Researcher: What surface does this antibody Fv cover on its target, the defective in cullin neddylation protein from Pentapetalae?

The target sequence is MRKHYLSQFLSLFMLLSPFFPGSEEKQKSIDIESICQLLDLVLGSHFQAQVDYFNEYLKIQSDYKVINMDQWMGFYRFCNEISFPDFSNYDPELAWPLILDNFVEWMRAERT

The starting Fv is VH: QVQLVQSGAEVKKPGASVKVSCKASGYISKNDLIHWVRQAPGQGLEWMGYIHFKNGYAKYNEKFRGKATMTSDTSASTAYMELSSLRSDDTAVYYCARSKLVLNPMDYWGQGTTVTVSS VL: DIVMTQSPSTLSASVGDRVTITCKASQDVYKFLAWYQQKPGKAPKLLISDATSLQSGVPSRFSGSGSGTEFTLTISSLQPDDFATYFCQQYFYPLNTFGQGTKLEIK

Predicted structure:
């Protein structure tokens, strides 16, 4: 089930990325404003809190202007695999996209 | 510790605007949120939204989108909330409150600012 | 949108009574629930965070319990200073919501 949905989720990004402004030449990517709308549309009903917080993070950070396929698929896997909101099973030593390391760090910043 | 001091009471006519200030003293981190909460006479607390103090991104309760505008001035350690096109049902006490970041409660509150809208 | 429903809306009690106020969330908010006390003419004051954690300086007669969708605030032996309005608030979702409040009056 999740592996099949994941393949369809990846296909959606590949089909839609040419239609959103902010894509760089020769690399499929979607700008922050457009990716927030797409994440809300695709994941918002199943992962409402995760999507709401990740979209807020994307809007306040300045390191990323676009989201590439690796980051898109990384967030989908994150929603399915990582305990939210405690992140108790998140291991930054594993191969997560750096944007997700930064997101987790941001979410934890004042909860010590 | 953090202390929030709000601007004084305002009396306005319908159609006017008002800008309420909330000055923070003490340490304000880059992740701190300033919330705005309305309380009409004899009523409960109504969340209006929050602003990320250091970067100025605001999230609004949709009921107040277009009515309220939240801003911050980090150099003055002050958050602002402006209400436009005032009506008599905008008469309320307006509070600012701090939370450390998302997933945290409002641990420090301003004293409140009474806005009265009458002819 | 998350609806927070408090009960009762008004509670009459005497000094020394044990009182319980209930807050129900329309969706799971886990432990991310706060209780506030508000006295007439004053700003709300945070009493309890994360459903059960008593804030510094809050008397030990206050306690919170619950998780998920149902929460309670208990005052074990009511004091004159405790007559106030009490609000719950969820902060699991970024769009914060308050309960409608419970007014605790002297009998």
């Amino acid at each position: 089930m999740r592996k099949h949905y994941l393949s369809q989720f990846l296909s959606l990004f590949m089909l839609l990325s040419p239609f959103f402004p902010g894509s760089e030449e020769k690399q499929k990517s979607i700008d922050i404003e457009s990716i927030c709308q797409l994440l809300d549309l695709v994941l918002g009903s199943h992962f409402q809190a995760q999507v709401d917080y990740f979209n807020e993070y994307l809007k306040i950070q300045s390191d990323y202007k676009v989201i590439n396929m690796d980051q898109w698929m990384g967030f989908y896997r994150f929603c399915n695999e990582i305990s939210f909101p405690d992140f108790s099973n998140y291991d930054p030593e594993l191969a997560w996209p750096l944007i997700l390391d930064n997101f987790v760090e941001w979410m934890r910043a004042e909860r010590t | 510790q953090v202390q929030l001091v709000q601007s004084g009471a305002e009396v306005k006519k319908p159609g006017a605007s008002v800008k309420v200030s909330c000055k923070a003293s003490g340490y304000i981190s880059k992740n701190d949120l300033i919330h705005w909460v309305r309380q009409a006479p004899g009523q409960g607390l109504e969340w209006m939204g929050y602003i990320h103090f250091k970067n100025g991104y605001a999230k609004y309760n949709e009921k107040f989108r277009g009515k309220a505008t939240m801003t911050s001035d980090t150099s003055a350690s002050t958050a602002y909330m402006e209400l436009s096109s005032l009506r008599s049902d905008d008469t309320a006490v307006y509070y600012c409150a701090r939370s450390k970041l998302v997933l945290n409660p409002m641990d420090y509150w301003g004293q409140g600012t009474t806005v009265t809208v009458s002819s | 949108d998350i609806v927070m429903t408090q009960s009762p809306s008004t509670l009459s009690a005497s000094v020394g009574d044990r009182v319980t106020i209930t807050c129900k969330a329309s969706q799971d908010v886990y432990k991310f629930l706060a209780w506030y006390q508000q006295k007439p003419g004053k700003a709300p004051k945070l009493l309890i965070s994360d459903a059960t954690s008593l804030q510094s300086g809050v008397p030990s007669r206050f306690s919170g319990s619950g998780s998920g969708t149902e929460f309670t605030l208990t005052i074990s032996s009511l004091q004159p200073d405790d007559f106030a309005t009490y609000f719950c608030q969820q902060y699991f979702y970024p769009l914060n919501t308050f309960g409608q409040g419970t007014k605790l009056e002297i009998k």

Modeller: It covers two helical stretches and nearby loops, where acidic side chains flank aromatic and aliphatic ones. Every structure and binding verdict here comes from computation, not experiment. Antibody residues carry H: or L: for the heavy or light chain, target residues have no prefix, and numbering is sequential along each chain. Each variant is compared with the parent sequence, meaning the best design up to that point.

Researcher: What does H:K100→R do in CDR-H3?

Modeller: It is expected to reduce affinity. The lysine rests against E110, whereas the arginine variant cannot be placed reliably on the target. Keeping the positive charge is apparently not enough.

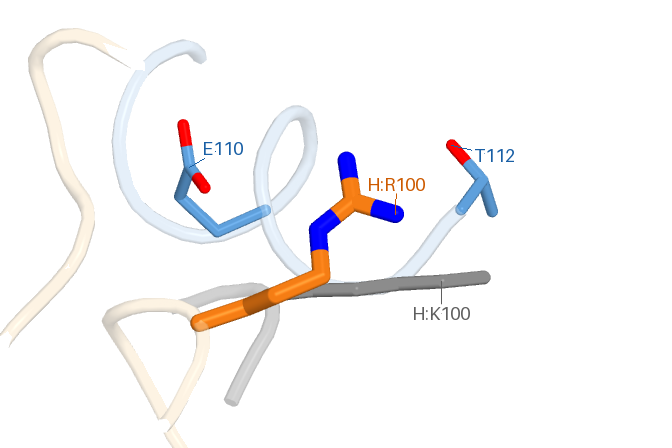
H:K100→R near E110 and T112, with the old side chain gray, the new one orange and target residues blue. In every panel, a dashed line is a polar contact in that particular model; the description keeps to bonds found in a majority of the models.

Researcher: And H:K100→R + H:V102→L?

Modeller: Predicted binding is essentially unchanged, so the parent sequence stays. The arginine only grazes E110. Valine at H:102 touches Y53, W106 and M107, while the longer leucine meets Y53 and E56. Since arginine alone does worse, leucine seems to offset its cost.

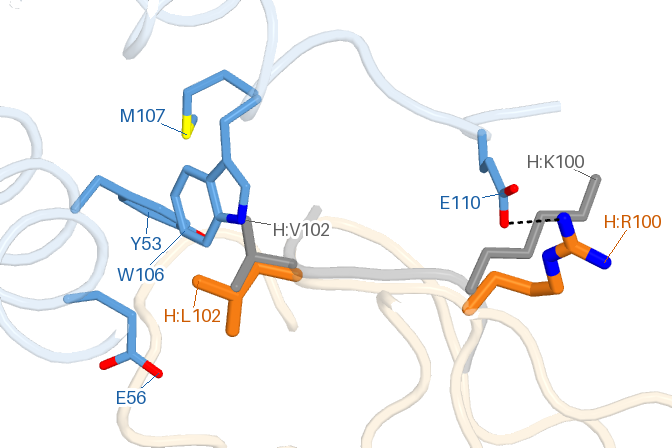
H:K100→R + H:V102→L with Y53, E56, W106, M107 and E110.

Researcher: How about H:H52→Y + L:P94→E, in CDR-H2 and CDR-L3?

Modeller: That variant scores below the parent sequence. The histidine hydrogen-bonds to E56 and leans on I60, and the proline lies against D52 and Y53. No dependable arrangement emerges for their replacements. A glutamate near acidic D52 could be repelled, but the two mutations are not separated here.

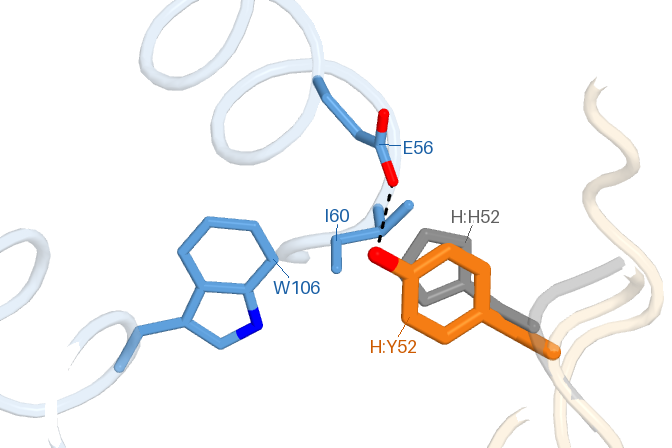
H:H52→Y with E56, I60 and W106.

Researcher: What happens with H:Y50→F + L:F92→L + L:Y93→L + L:P94→Q?

Modeller: Predicted binding is reduced. Phenylalanine lacks the hydroxyl that H:Y50 offers E56. The CDR-L3 mutations replace three rings that together cover Q48, A49, D52, Y53, F84 and P85. The new complex is too uncertain to show which loss matters.

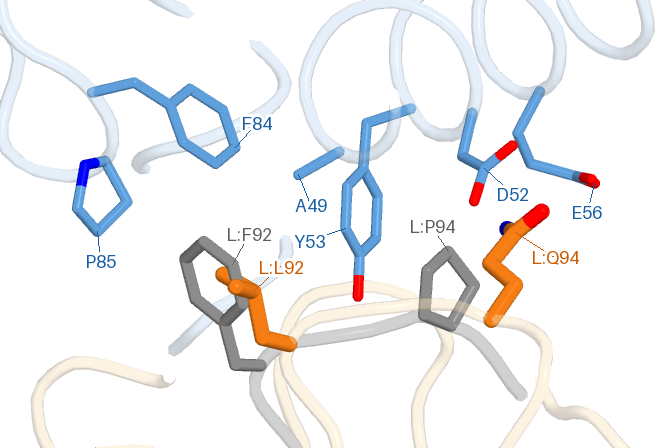
L:F92→L + L:P94→Q with A49, D52, Y53, E56, F84 and P85.

Researcher: What about H:Y57→F alone, in CDR-H2?

Modeller: It scores below the parent sequence. Tyrosine lies across the target's E56, K59 and I60, and the phenylalanine variant has no trustworthy placement. This partly charged patch may prefer a ring with some polar character.

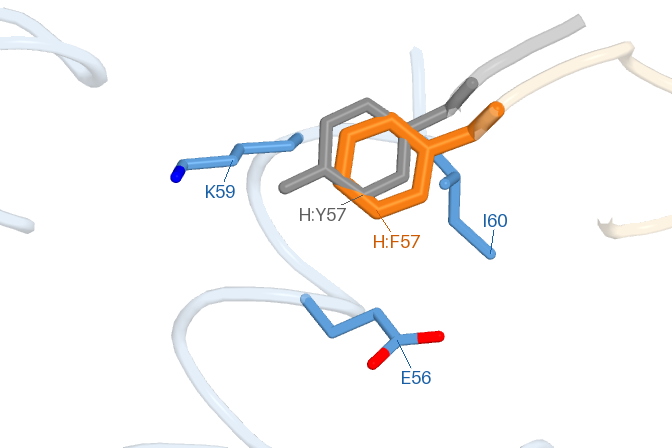
H:Y57→F with the target's E56, K59 and I60.

Researcher: How does H:Y57→R + H:L101→R + L:F32→I + L:Y91→F fare?

Modeller: It is expected to reduce affinity greatly. In the parent sequence, H:Y57 touches the target's K59, H:L101 meets W106 and E110, L:F32 covers P85 and R111, and L:Y91 brushes Y53 and R111. The variant's contacts cannot be assigned with confidence. Charge repulsion near K59 and poorer hydrophobic packing are both plausible causes.

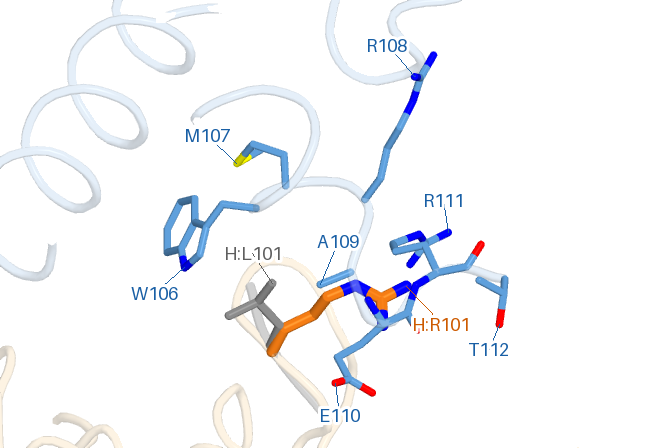
H:L101→R beside target residues W106 through T112, with the variant laid onto the earlier design's pose.

Researcher: What does H:H52→F do by itself?

Modeller: Predicted binding is sharply reduced. Phenylalanine keeps a ring but cannot reproduce histidine's hydrogen bond to E56, and the variant finds no convincing binding geometry. That suggests the carboxylate needs a polar partner here.

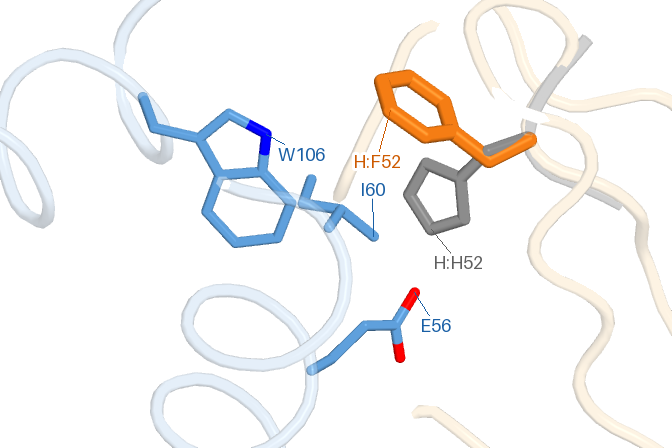
H:H52→F with E56, I60 and W106, with the variant laid onto the earlier design's pose.

Researcher: And H:Y57→W + L:P94→L?

Modeller: This pair is expected to enhance affinity, and both mutations enter the parent sequence. Leucine keeps proline's contacts with D52 and Y53 and also reaches E56. Tryptophan rests only on the target's K59, giving up E56 and I60. Elsewhere, CDR-H3 gains contacts with E56, E110 and R111, and acidic H:D32 is no longer close to E110. Fuller packing and less repulsion may both help, though neither mutation can be credited alone.

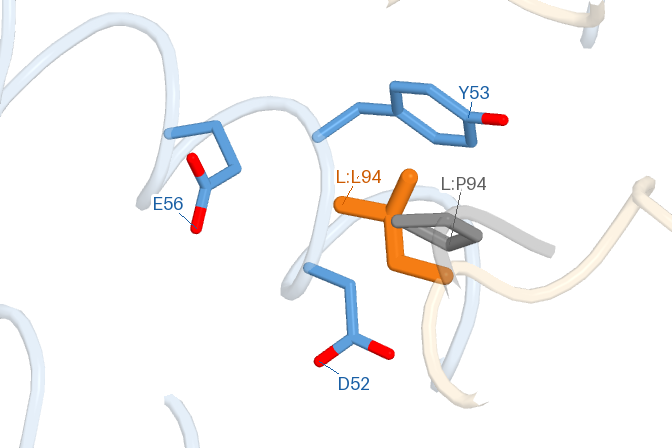
L:P94→L with D52, Y53 and E56.

Researcher: From there, what does L:Y93→P do?

Modeller: It scores below the new parent sequence. Tyrosine lies against Q48 and A49, while proline only skims Y53. Other contacts shift too, with H:N31 leaving E110 and L:Y30 reaching P85. Proline's restricted backbone may reshape CDR-L3, but the contacts do not establish a cause.

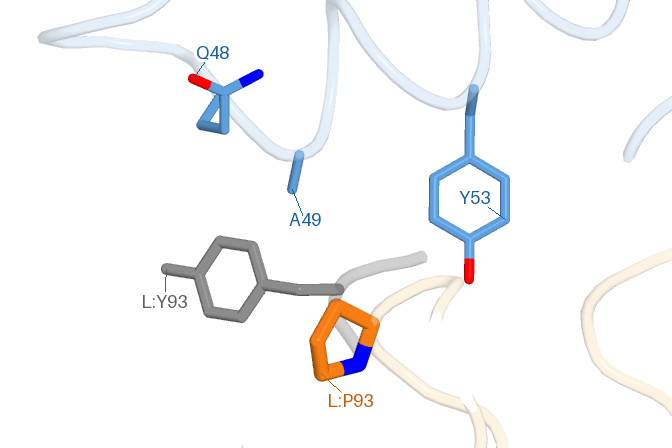
L:Y93→P with Q48, A49 and Y53.

Researcher: What is the result of H:N31→G + H:Y50→I + L:Y30→N + L:Y91→F?

Modeller: Predicted binding is reduced. In the parent sequence, H:N31 in CDR-H1 hydrogen-bonds to E110 and H:Y50 to E56, but neither replacement holds a steady contact. L:91 loses its backbone hydrogen bond to Y53, while L:30 remains at the fringe near F84. The lost polar contacts are a likely cost, although their individual shares are unknown.

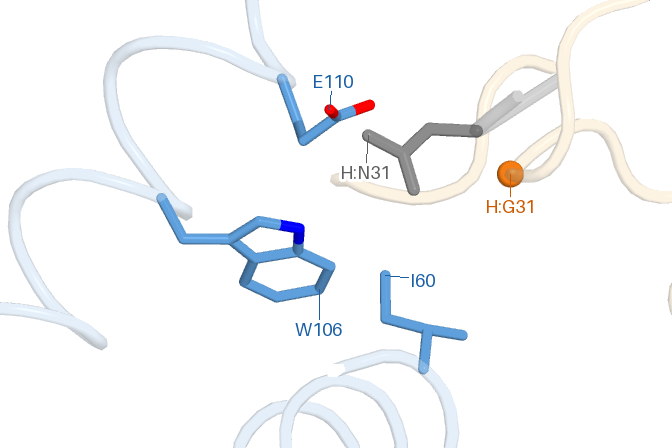
H:N31→G with I60, W106 and E110.

Researcher: How does H:V102→I + L:Y93→F compare?

Modeller: It is expected to reduce affinity. Isoleucine retains valine's contacts with W106, M107, E110 and R111 and adds Y53. Phenylalanine covers Q48 and A49 just as tyrosine does. These contacts do not account for the drop.

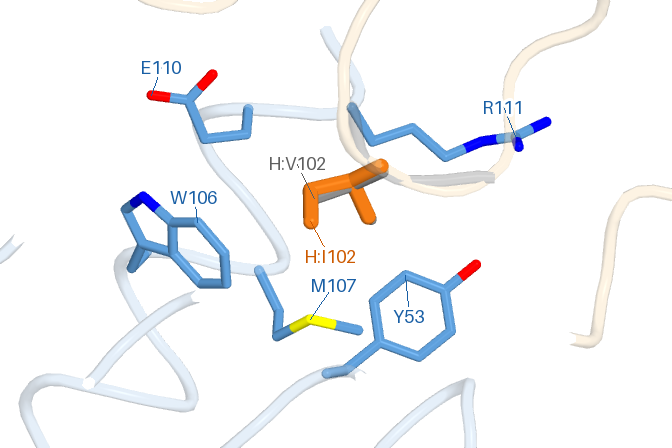
H:V102→I with Y53, W106, M107, E110 and R111.

Researcher: What about H:H52→Y + H:W57→Y + H:L101→Y + L:Y93→S?

Modeller: Predicted binding is improved, and all four mutations are carried forward. H:Y52 preserves the hydrogen bond to E56 and lies against that residue as well as I60. The restored H:Y57 touches I60 in addition to the target's K59. Where leucine meets E56 and W106, H:Y101 hydrogen-bonds to the W106 backbone and fits against W106, A109 and E110. L:S93 gives up Q48 and A49 for a glancing contact with Y53.

Elsewhere, H:K59 gains a salt bridge to E56, while H:N31 lets go of E110. The new polar contacts may outweigh the losses, but the gain belongs to the combination.

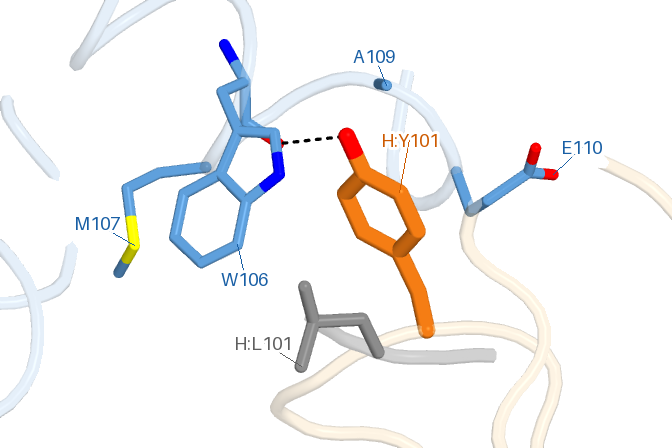
H:L101→Y with W106, M107, A109 and E110, with the old binder laid onto the new pose.

Researcher: What does H:K100→R + H:L103→Y do in that background?

Modeller: It scores below the parent sequence. Arginine adds a salt bridge to the existing E110 contact. Tyrosine keeps leucine's contact with Y53 and backbone hydrogen bond to R111, presses against M107 and R111, and hydrogen-bonds to the M107 backbone. The interface looks richer, so the contacts leave this result unexplained.

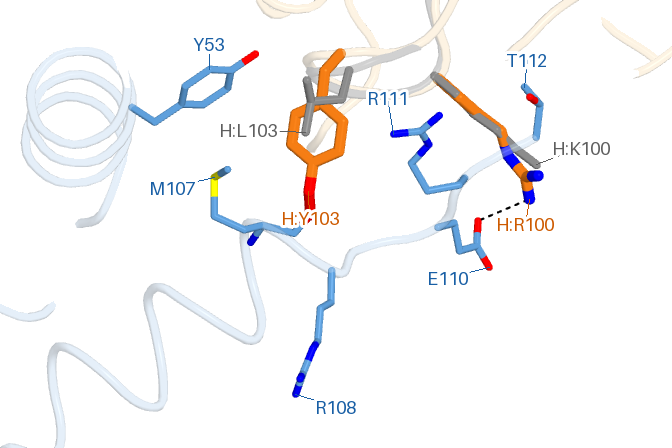
H:K100→R + H:L103→Y with Y53, M107, E110 and R111.

Researcher: And H:Y52→L?

Modeller: It scores far below the parent sequence. Tyrosine supplies a hydrogen bond to E56 and a ring against I60. Leucine has neither a side-chain donor nor a ring, and the variant's position on the target is unresolved. Taken with the phenylalanine result, this points to the hydrogen bond as the important feature.

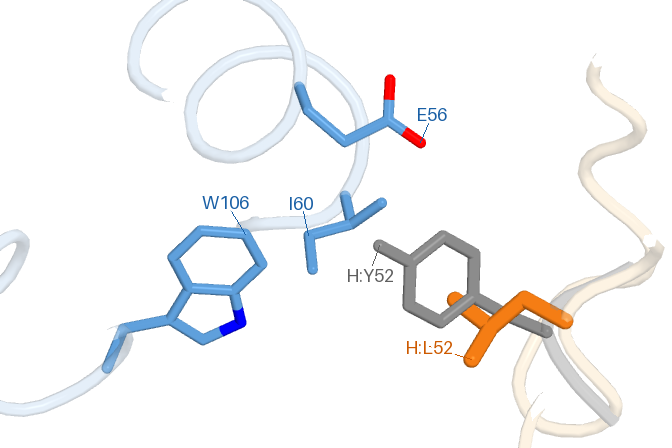
H:Y52→L with E56, I60 and W106.

Researcher: What happens with H:Y101→H?

Modeller: It is expected to enhance affinity greatly, and it joins the parent sequence. Histidine makes the same contacts as tyrosine, hydrogen-bonding to the W106 backbone and touching W106, A109 and E110. The visible difference is a new hydrogen bond from H:N31 to W106. The smaller ring may let CDR-H1 settle against the target, though that is an inference.

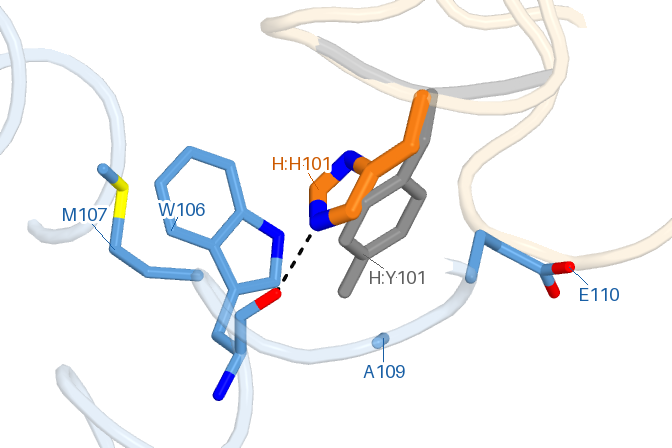
H:Y101→H with W106, M107, A109 and E110.

Researcher: How about H:N31→H + H:K59→R?

Modeller: Predicted binding is about the same, and neither mutation is kept. Histidine trades the hydrogen bond to W106 for contact with A109 and E110. Arginine maintains the salt bridge to E56 but sits near the positive charge of the target's K59. Any gains and costs appear to balance.

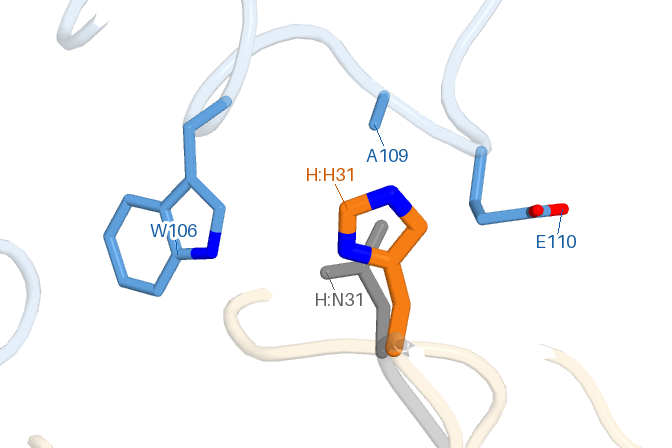
H:N31→H with W106, A109 and E110.

Researcher: Which design ranks highest overall?

Modeller: The one that differs from the start by H:H52→Y + H:L101→H + L:Y93→S + L:P94→L. It scores far above the starting Fv, and its interface is predicted with confidence.

Its sequence is VH: QVQLVQSGAEVKKPGASVKVSCKASGYISKNDLIHWVRQAPGQGLEWMGYIYFKNGYAKYNEKFRGKATMTSDTSASTAYMELSSLRSDDTAVYYCARSKHVLNPMDYWGQGTTVTVSS VL: DIVMTQSPSTLSASVGDRVTITCKASQDVYKFLAWYQQKPGKAPKLLISDATSLQSGVPSRFSGSGSGTEFTLTISSLQPDDFATYFCQQYFSLLNTFGQGTKLEIK

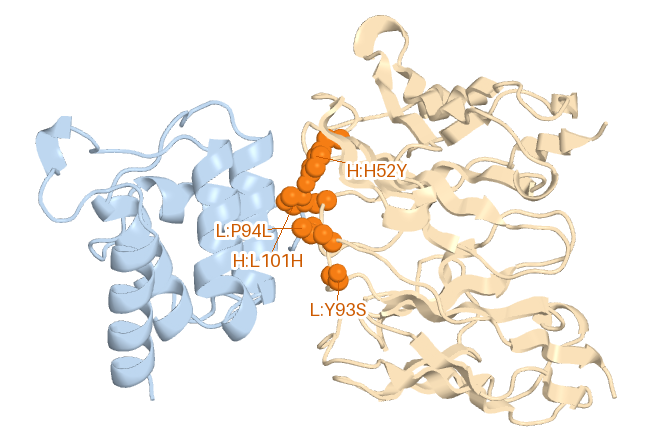
The whole final complex, with the target pale blue, the binder pale orange and side chains that differ from the start as orange spheres.

Researcher: What does this target want from a binder?

Modeller: The predictions favor polar partners around E56, namely hydrogen bonds from H:Y50 and H:Y52 and a salt bridge from H:K59, with H:Y57 covering the target's K59 and I60. At W106 they favor a compact, hydrogen-bonding ring at H:101, where histidine gives the clearest gain from a single mutation, with H:N31 alongside. Hydrophobic H:V102, H:L103 and L:L94 surround Y53, aromatic L:Y30, L:F32 and L:F92 cover P85, and L:D50 pairs with R111.

They argue most strongly against phenylalanine or leucine at H:52, and also against phenylalanine at H:57 and proline at L:93. Arginine at H:100 appears in no improved variant, nor do glutamate and glutamine at L:94, although those two are seen only in combinations. Overall, the predictions favor well-placed hydrogen-bond donors beside hydrophobic packing, and added bulk or extra contacts alone do not ensure a higher rank.